Side-chain swaps in a minibinder against peptide deformylase

The target is peptide deformylase from Thermodesulfobacteriota.

Target sequence: MSKRKIRILGDPVLRETAKPVSEIDGELQSLIDDMAETMYEAKGLGLAANQVGELKRLFVLDLKQREGSPELLVFINPEIVEAEGEIVEEEGCLSIPGYSAKVKRKAKVLVKALDREGNPFEMELEGLGAKAIQHELDHLNGRLYIDYLSPLKKNLFKRWWKKHRPK

Starting binder sequence: MSEEERARRRIREAFYKAEEAADAARESSGEEKARYKAQLRGYVAAMKRLADEHGLPPHMDPEEFLEVLEDVD

All structures and outcomes here come from computation, and none has been measured.

1. What happens to the starting design with E20D and D71N, given that binder Glu20 forms a salt bridge with target Lys153 and binder Asp71 hydrogen-bonds to target Asn155? Prediction: The pair is computed to be favorable, and this variant becomes the incumbent, the design that further swaps build on. The shorter Asp20 keeps the bridge, while Asn71 has no lasting partner. The contacts do not explain the gain.

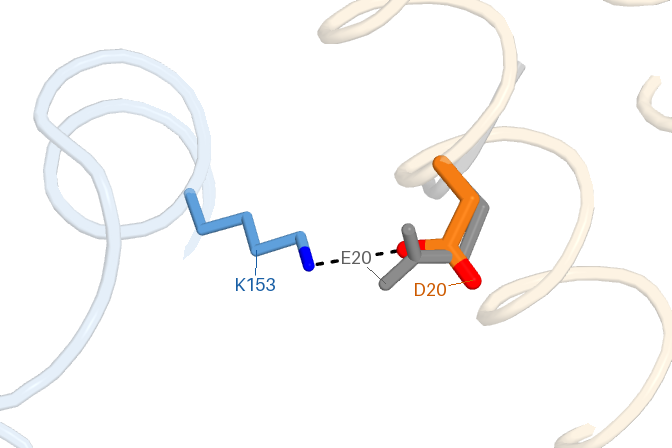
E20D beside target Lys153, with the old side chain gray, the new one orange and the target blue. Here and below, any dashes link polar atoms that lie close in one sampled model; only those that persist from model to model count as bonds in the text.

2. Binder His59 grazes target Tyr99, Ser100 and Trp160, and binder Glu64 pairs with target Lys163. How do H59L and E64L fare? Prediction: Together they are computed to be strongly unfavorable. No reliable binding arrangement emerges. Leucine cannot form a salt bridge, which may matter at 64, but either swap could be responsible.

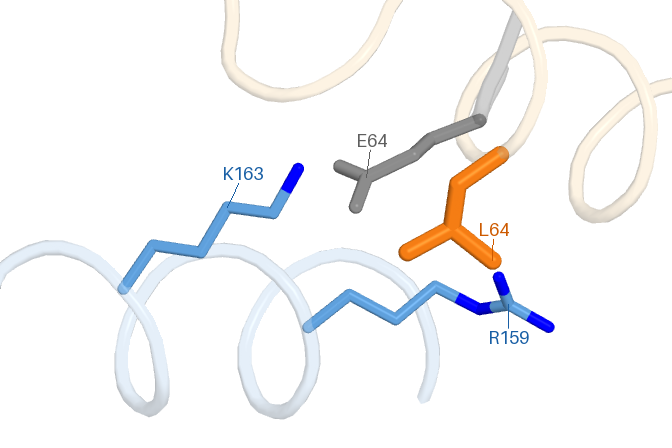
E64L overlaid on the incumbent's pose, with target Arg159 and Lys163.

3. What about M60F and V68Q, where binder Met60 rests on target Leu156 and Trp160, and binder Val68 on target Leu152 and Leu156? Prediction: This variant is computed to be highly unfavorable. The binder cannot be placed with confidence. A rigid ring, a polar amide or both may fit this hydrophobic helix face poorly.

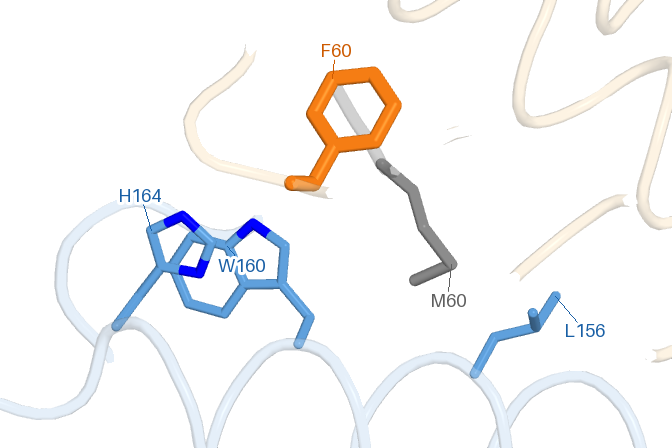
M60F overlaid on the incumbent's pose, with target Leu156, Trp160 and His164.

4. Binder Phe15 brushes target Tyr99, while binder Glu64 bridges to target Lys163. What follows from F15Y and E64R? Prediction: The effect is computed to be very unfavorable, leaving no dependable pose. Arginine may be repelled by target Arg159 and Lys163, although the added hydroxyl at 15 cannot be ruled out.

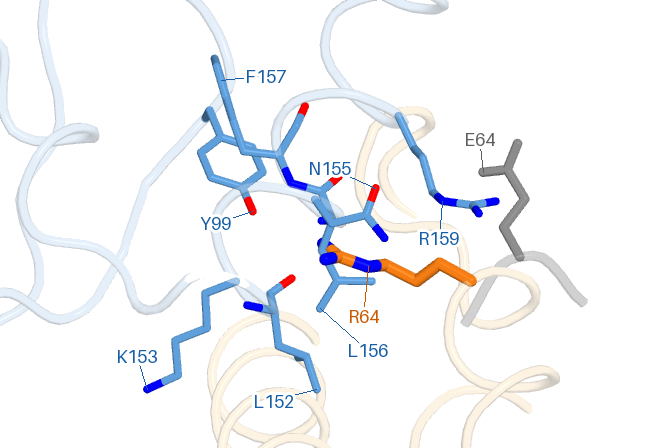
E64R overlaid on the incumbent's pose, with target residues including Leu156 and Arg159.

5. Binder Tyr16 hydrogen-bonds to target Glu90 and Ser100 and lies against these, Ala101 and Lys102. What does Y16L do? Prediction: On its own, it is computed to be strongly unfavorable. The binder's placement becomes uncertain, probably because leucine offers neither the broad ring nor the hydrogen-bonding hydroxyl.

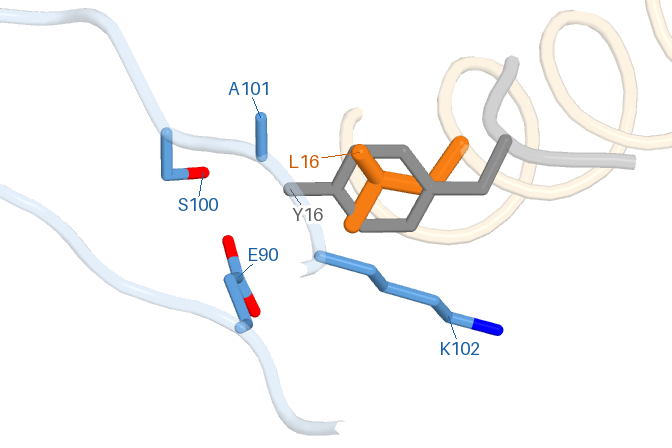
Y16L with target Glu90, Ser100, Ala101 and Lys102.

6. How does M60F combine with V68L, at binder positions that cover target Leu156 and Trp160, and Leu152 and Leu156, respectively? Prediction: The combination is computed to be unfavorable. The binder docks differently, with Phe60 against target Pro12 and Arg15 and Leu68 just reaching target Arg165. Both swaps stay hydrophobic, so shape seems to matter too.

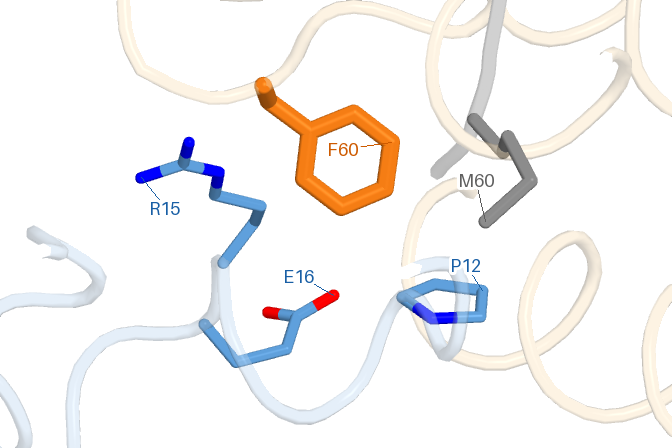
M60F with the two binders overlaid, near target Pro12, Arg15 and Glu16.

7. Binder Glu13 makes a salt bridge with target Lys102. What comes of E13S? Prediction: Serine here is computed to be unfavorable. It holds no stable contact, although binder Val68 now meets target Arg159. The lost charge pair is the likely cost.

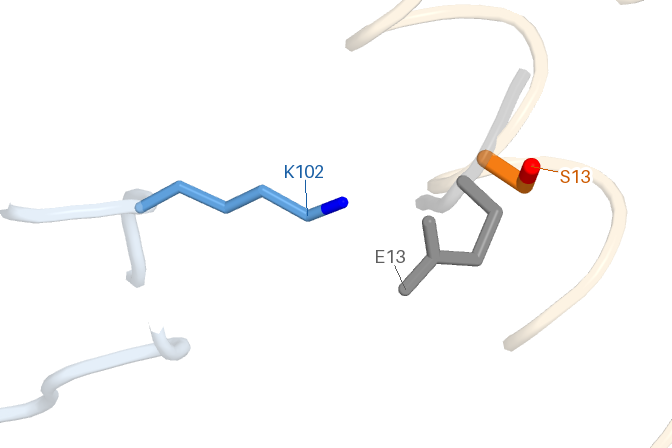
E13S with target Lys102.

8. Binder Ala22 and Arg26 both lean on target Leu152. What if A22L and R26M make its surroundings more hydrophobic? Prediction: The two swaps are computed to be unfavorable. Both new residues still touch Leu152, and binder His59, Met60 and Glu64 gain contacts, but binder Glu13 and Asp20 lose their salt bridges and Glu19 leaves target Leu156. Added bulk may tilt the binder's first helix.

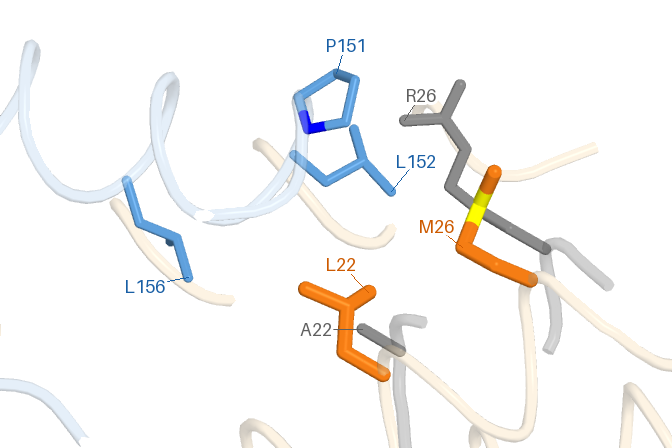
A22L and R26M with target Pro151, Leu152 and Leu156.

9. In the binder's loop, Pro58 has no regular partner, while Met60 sits on target Leu156 and Trp160. Where do P58N and M60F lead? Prediction: The result is computed to be unfavorable. In an altered pose, Asn58 stays unengaged and Phe60 only skims target Pro12. Phenylalanine at 60 now looks suspect, though it has not been tested alone.

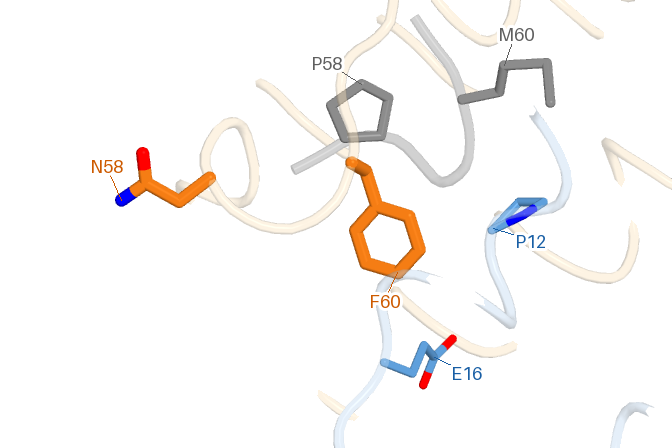
P58N and M60F with the two binders overlaid, near target Pro12 and Glu16.

10. Binder Glu19 lies along target Lys153 and Leu156. Does E19D, with the same charge and one less methylene, make a difference? Prediction: The shortening is computed to be highly unfavorable, and no trustworthy pose results. Reach may matter more than charge here, and aspartate is also a poorer helix former.

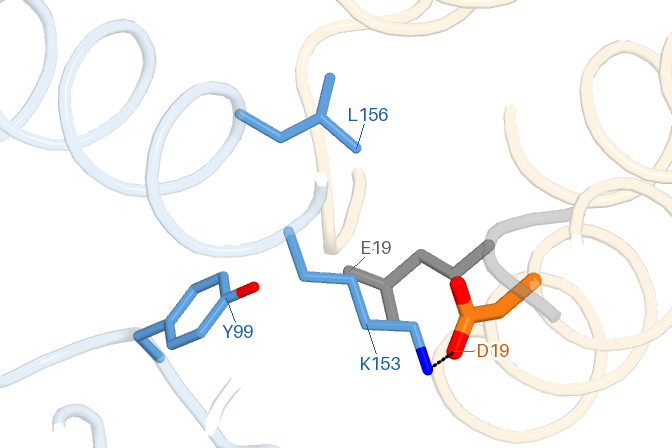
E19D with target Tyr99, Lys153 and Leu156.

11. What does M60Q do where binder Met60 meets target Leu156 and Trp160? Prediction: It is computed to be unfavorable. Gln60 retains only Trp160. Binder Val68 moves off target Leu152 and onto Arg159, while binder Leu69 picks up Leu152. Glutamine roughly matches methionine in length, so its polarity is the probable drawback.

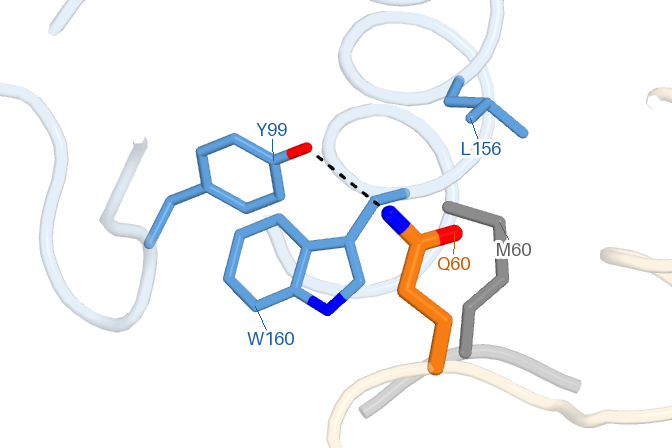
M60Q with target Tyr99, Leu156 and Trp160.

12. Binder Ala46 makes no sustained target contact, whereas binder Val68 nestles against target Leu152 and Leu156. How do A46E and V68Q turn out? Prediction: They are computed to be very unfavorable, with no convincing docked structure. Both variants carrying Gln68 behave this way, suggesting that an amide suits those leucines poorly, though each has a second swap.

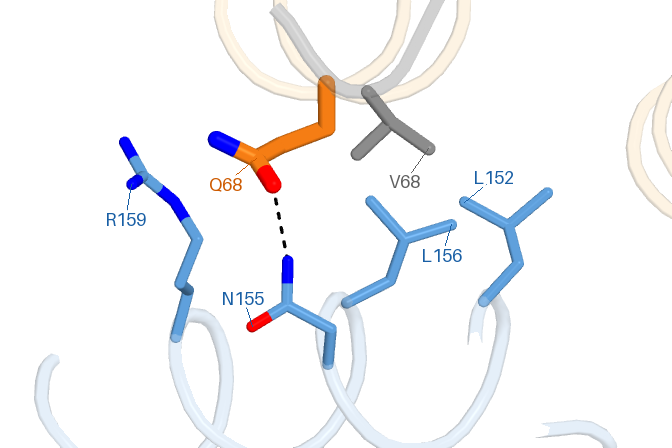
V68Q with target Leu152, Asn155, Leu156 and Arg159.

13. Binder Tyr16 covers target Glu90 and Ser100 through Lys102, and binder Glu19 touches target Lys153 and Leu156. What of the larger side chains in Y16W and E19Y? Prediction: This enlargement is computed to be strongly unfavorable. The pose is too uncertain to interpret, but crowding or the loss of Tyr16's hydroxyl could be the cause.

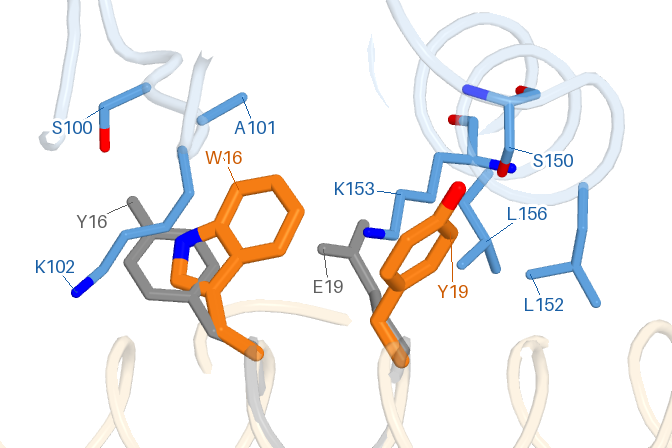
Y16W and E19Y overlaid on the incumbent's pose, with target residues including Ser100, Lys102, Lys153 and Leu156.

14. Binder His59 makes only glancing contact with target Tyr99, Ser100 and Trp160. What does H59R bring? Prediction: The swap is computed to be strongly favorable, and it joins E20D and D71N in the incumbent. Arg59 lies against Tyr99 and hydrogen-bonds to Ser100, including its backbone, although binder Met60 parts from target Trp160. Arginine's length and hydrogen-bond donors probably let it engage a target loop that histidine hardly reaches.

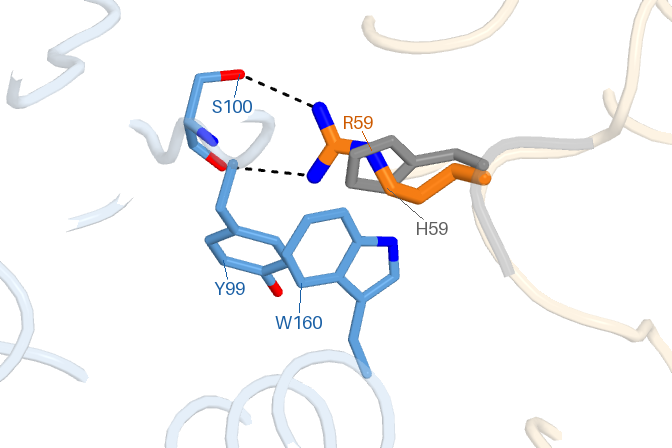
H59R with target Tyr99, Ser100 and Trp160.

15. Binder Glu64 now bridges to target Arg159 and Lys163, and binder Phe65 rests on target Leu156. What happens with E64F and F65W? Prediction: The variant is computed to be highly unfavorable. The binder relocates, with Phe64 faintly touching target Leu9 and Gly10, and Trp65 grazing Gly10. Lost charge pairing, extra bulk or both may displace it.

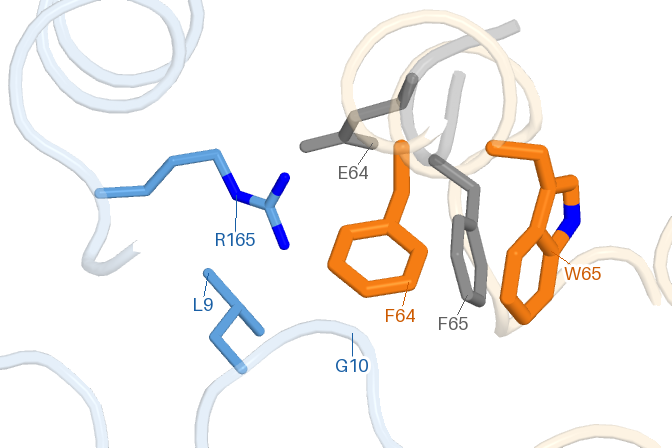
E64F and F65W with the two binders overlaid, near target Leu9, Gly10 and Arg165.

16. How do R59H and E63G fare, when binder Arg59 engages target Tyr99 and Ser100 and binder Glu63 has no consistent partner? Prediction: The pair is computed to be very unfavorable. The pose shifts, and His59 merely brushes target Arg15. Undoing the arginine swap could account for this, and glycine may also loosen the binder's third helix.

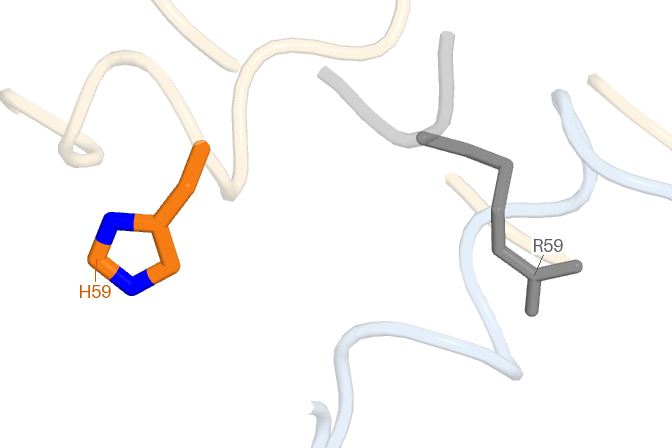
R59H with the two binders overlaid and no target residue near enough to draw.

17. Binder Glu19 contacts target Lys153 and Leu156, and binder Phe65 shares that leucine. What do E19Q and F65M yield? Prediction: Jointly they are computed to be favorable, and both enter the incumbent. Gln19 keeps the same neighbors, while Met65 only skims Leu156. Binder Phe15 settles onto target Tyr99 and Leu156. Binder Arg59 gains a backbone hydrogen bond to target Trp160 but leaves Tyr99, and both it and binder Tyr16 lose their bonds to the target Ser100 backbone. The gain may reflect this repacking, and neither swap can be credited alone.

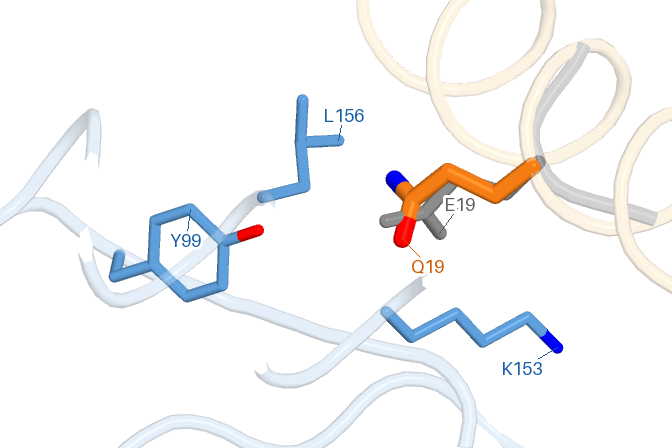
E19Q with target Tyr99, Lys153 and Leu156.

18. Binder Arg26 lies against target Leu152. How does R26Y compare? Prediction: It is computed to be about neutral, so the incumbent keeps arginine. Tyr26 touches Leu152 only lightly, perhaps offset by binder Val72 reaching that leucine and binder Glu64 bridging to target Arg159.

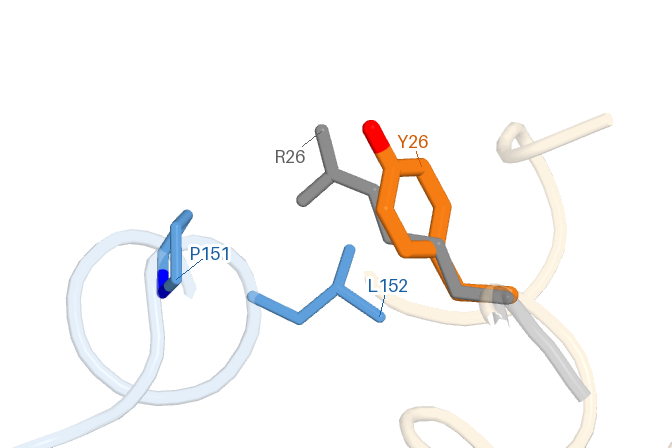
R26Y with target Pro151 and Leu152.

The best design overall is variant 17, carrying E19Q, E20D, H59R, F65M and D71N. It is computed to be far more favorable than the start, and its predicted interface is confident.

Final binder sequence: MSEEERARRRIREAFYKAQDAADAARESSGEEKARYKAQLRGYVAAMKRLADEHGLPPRMDPEEMLEVLENVD

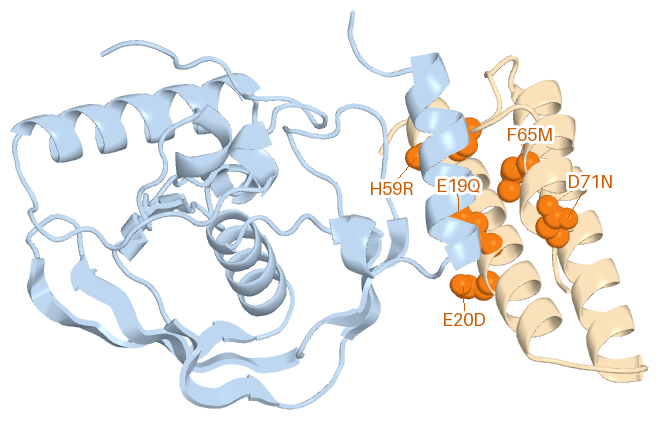
The final complex, with the target pale blue, the binder pale orange and side chains that differ from the start as orange spheres.

What, then, does this target want? Along its strands and adjoining loop, the predictions favor binder Tyr16 across target Glu90 and Ser100 through Lys102, and binder Arg59 hydrogen-bonding to Ser100. On the target helix bearing Leu152, Leu156 and Trp160, they favor a flexible, nonpolar methionine at binder position 60, a compact valine at 68 and a side chain of glutamine's length at 19, with binder Phe15 alongside. Complementary charges complete the modelled interface: binder Arg12 with target Glu90, and binder acids at 13 with target Lys102, at 20 and 23 with Lys153, at 64 with Lys163 and at 67 with Arg159.

Single swaps argue against leucine at binder position 16, aspartate at 19, serine at 13 and glutamine at 60. Less directly, because the swaps come in pairs, the predictions also disfavor phenylalanine at 60, glutamine at 68, removal of the acid at 64 and extra bulk along the binder's first helix at 16, 19 and 22.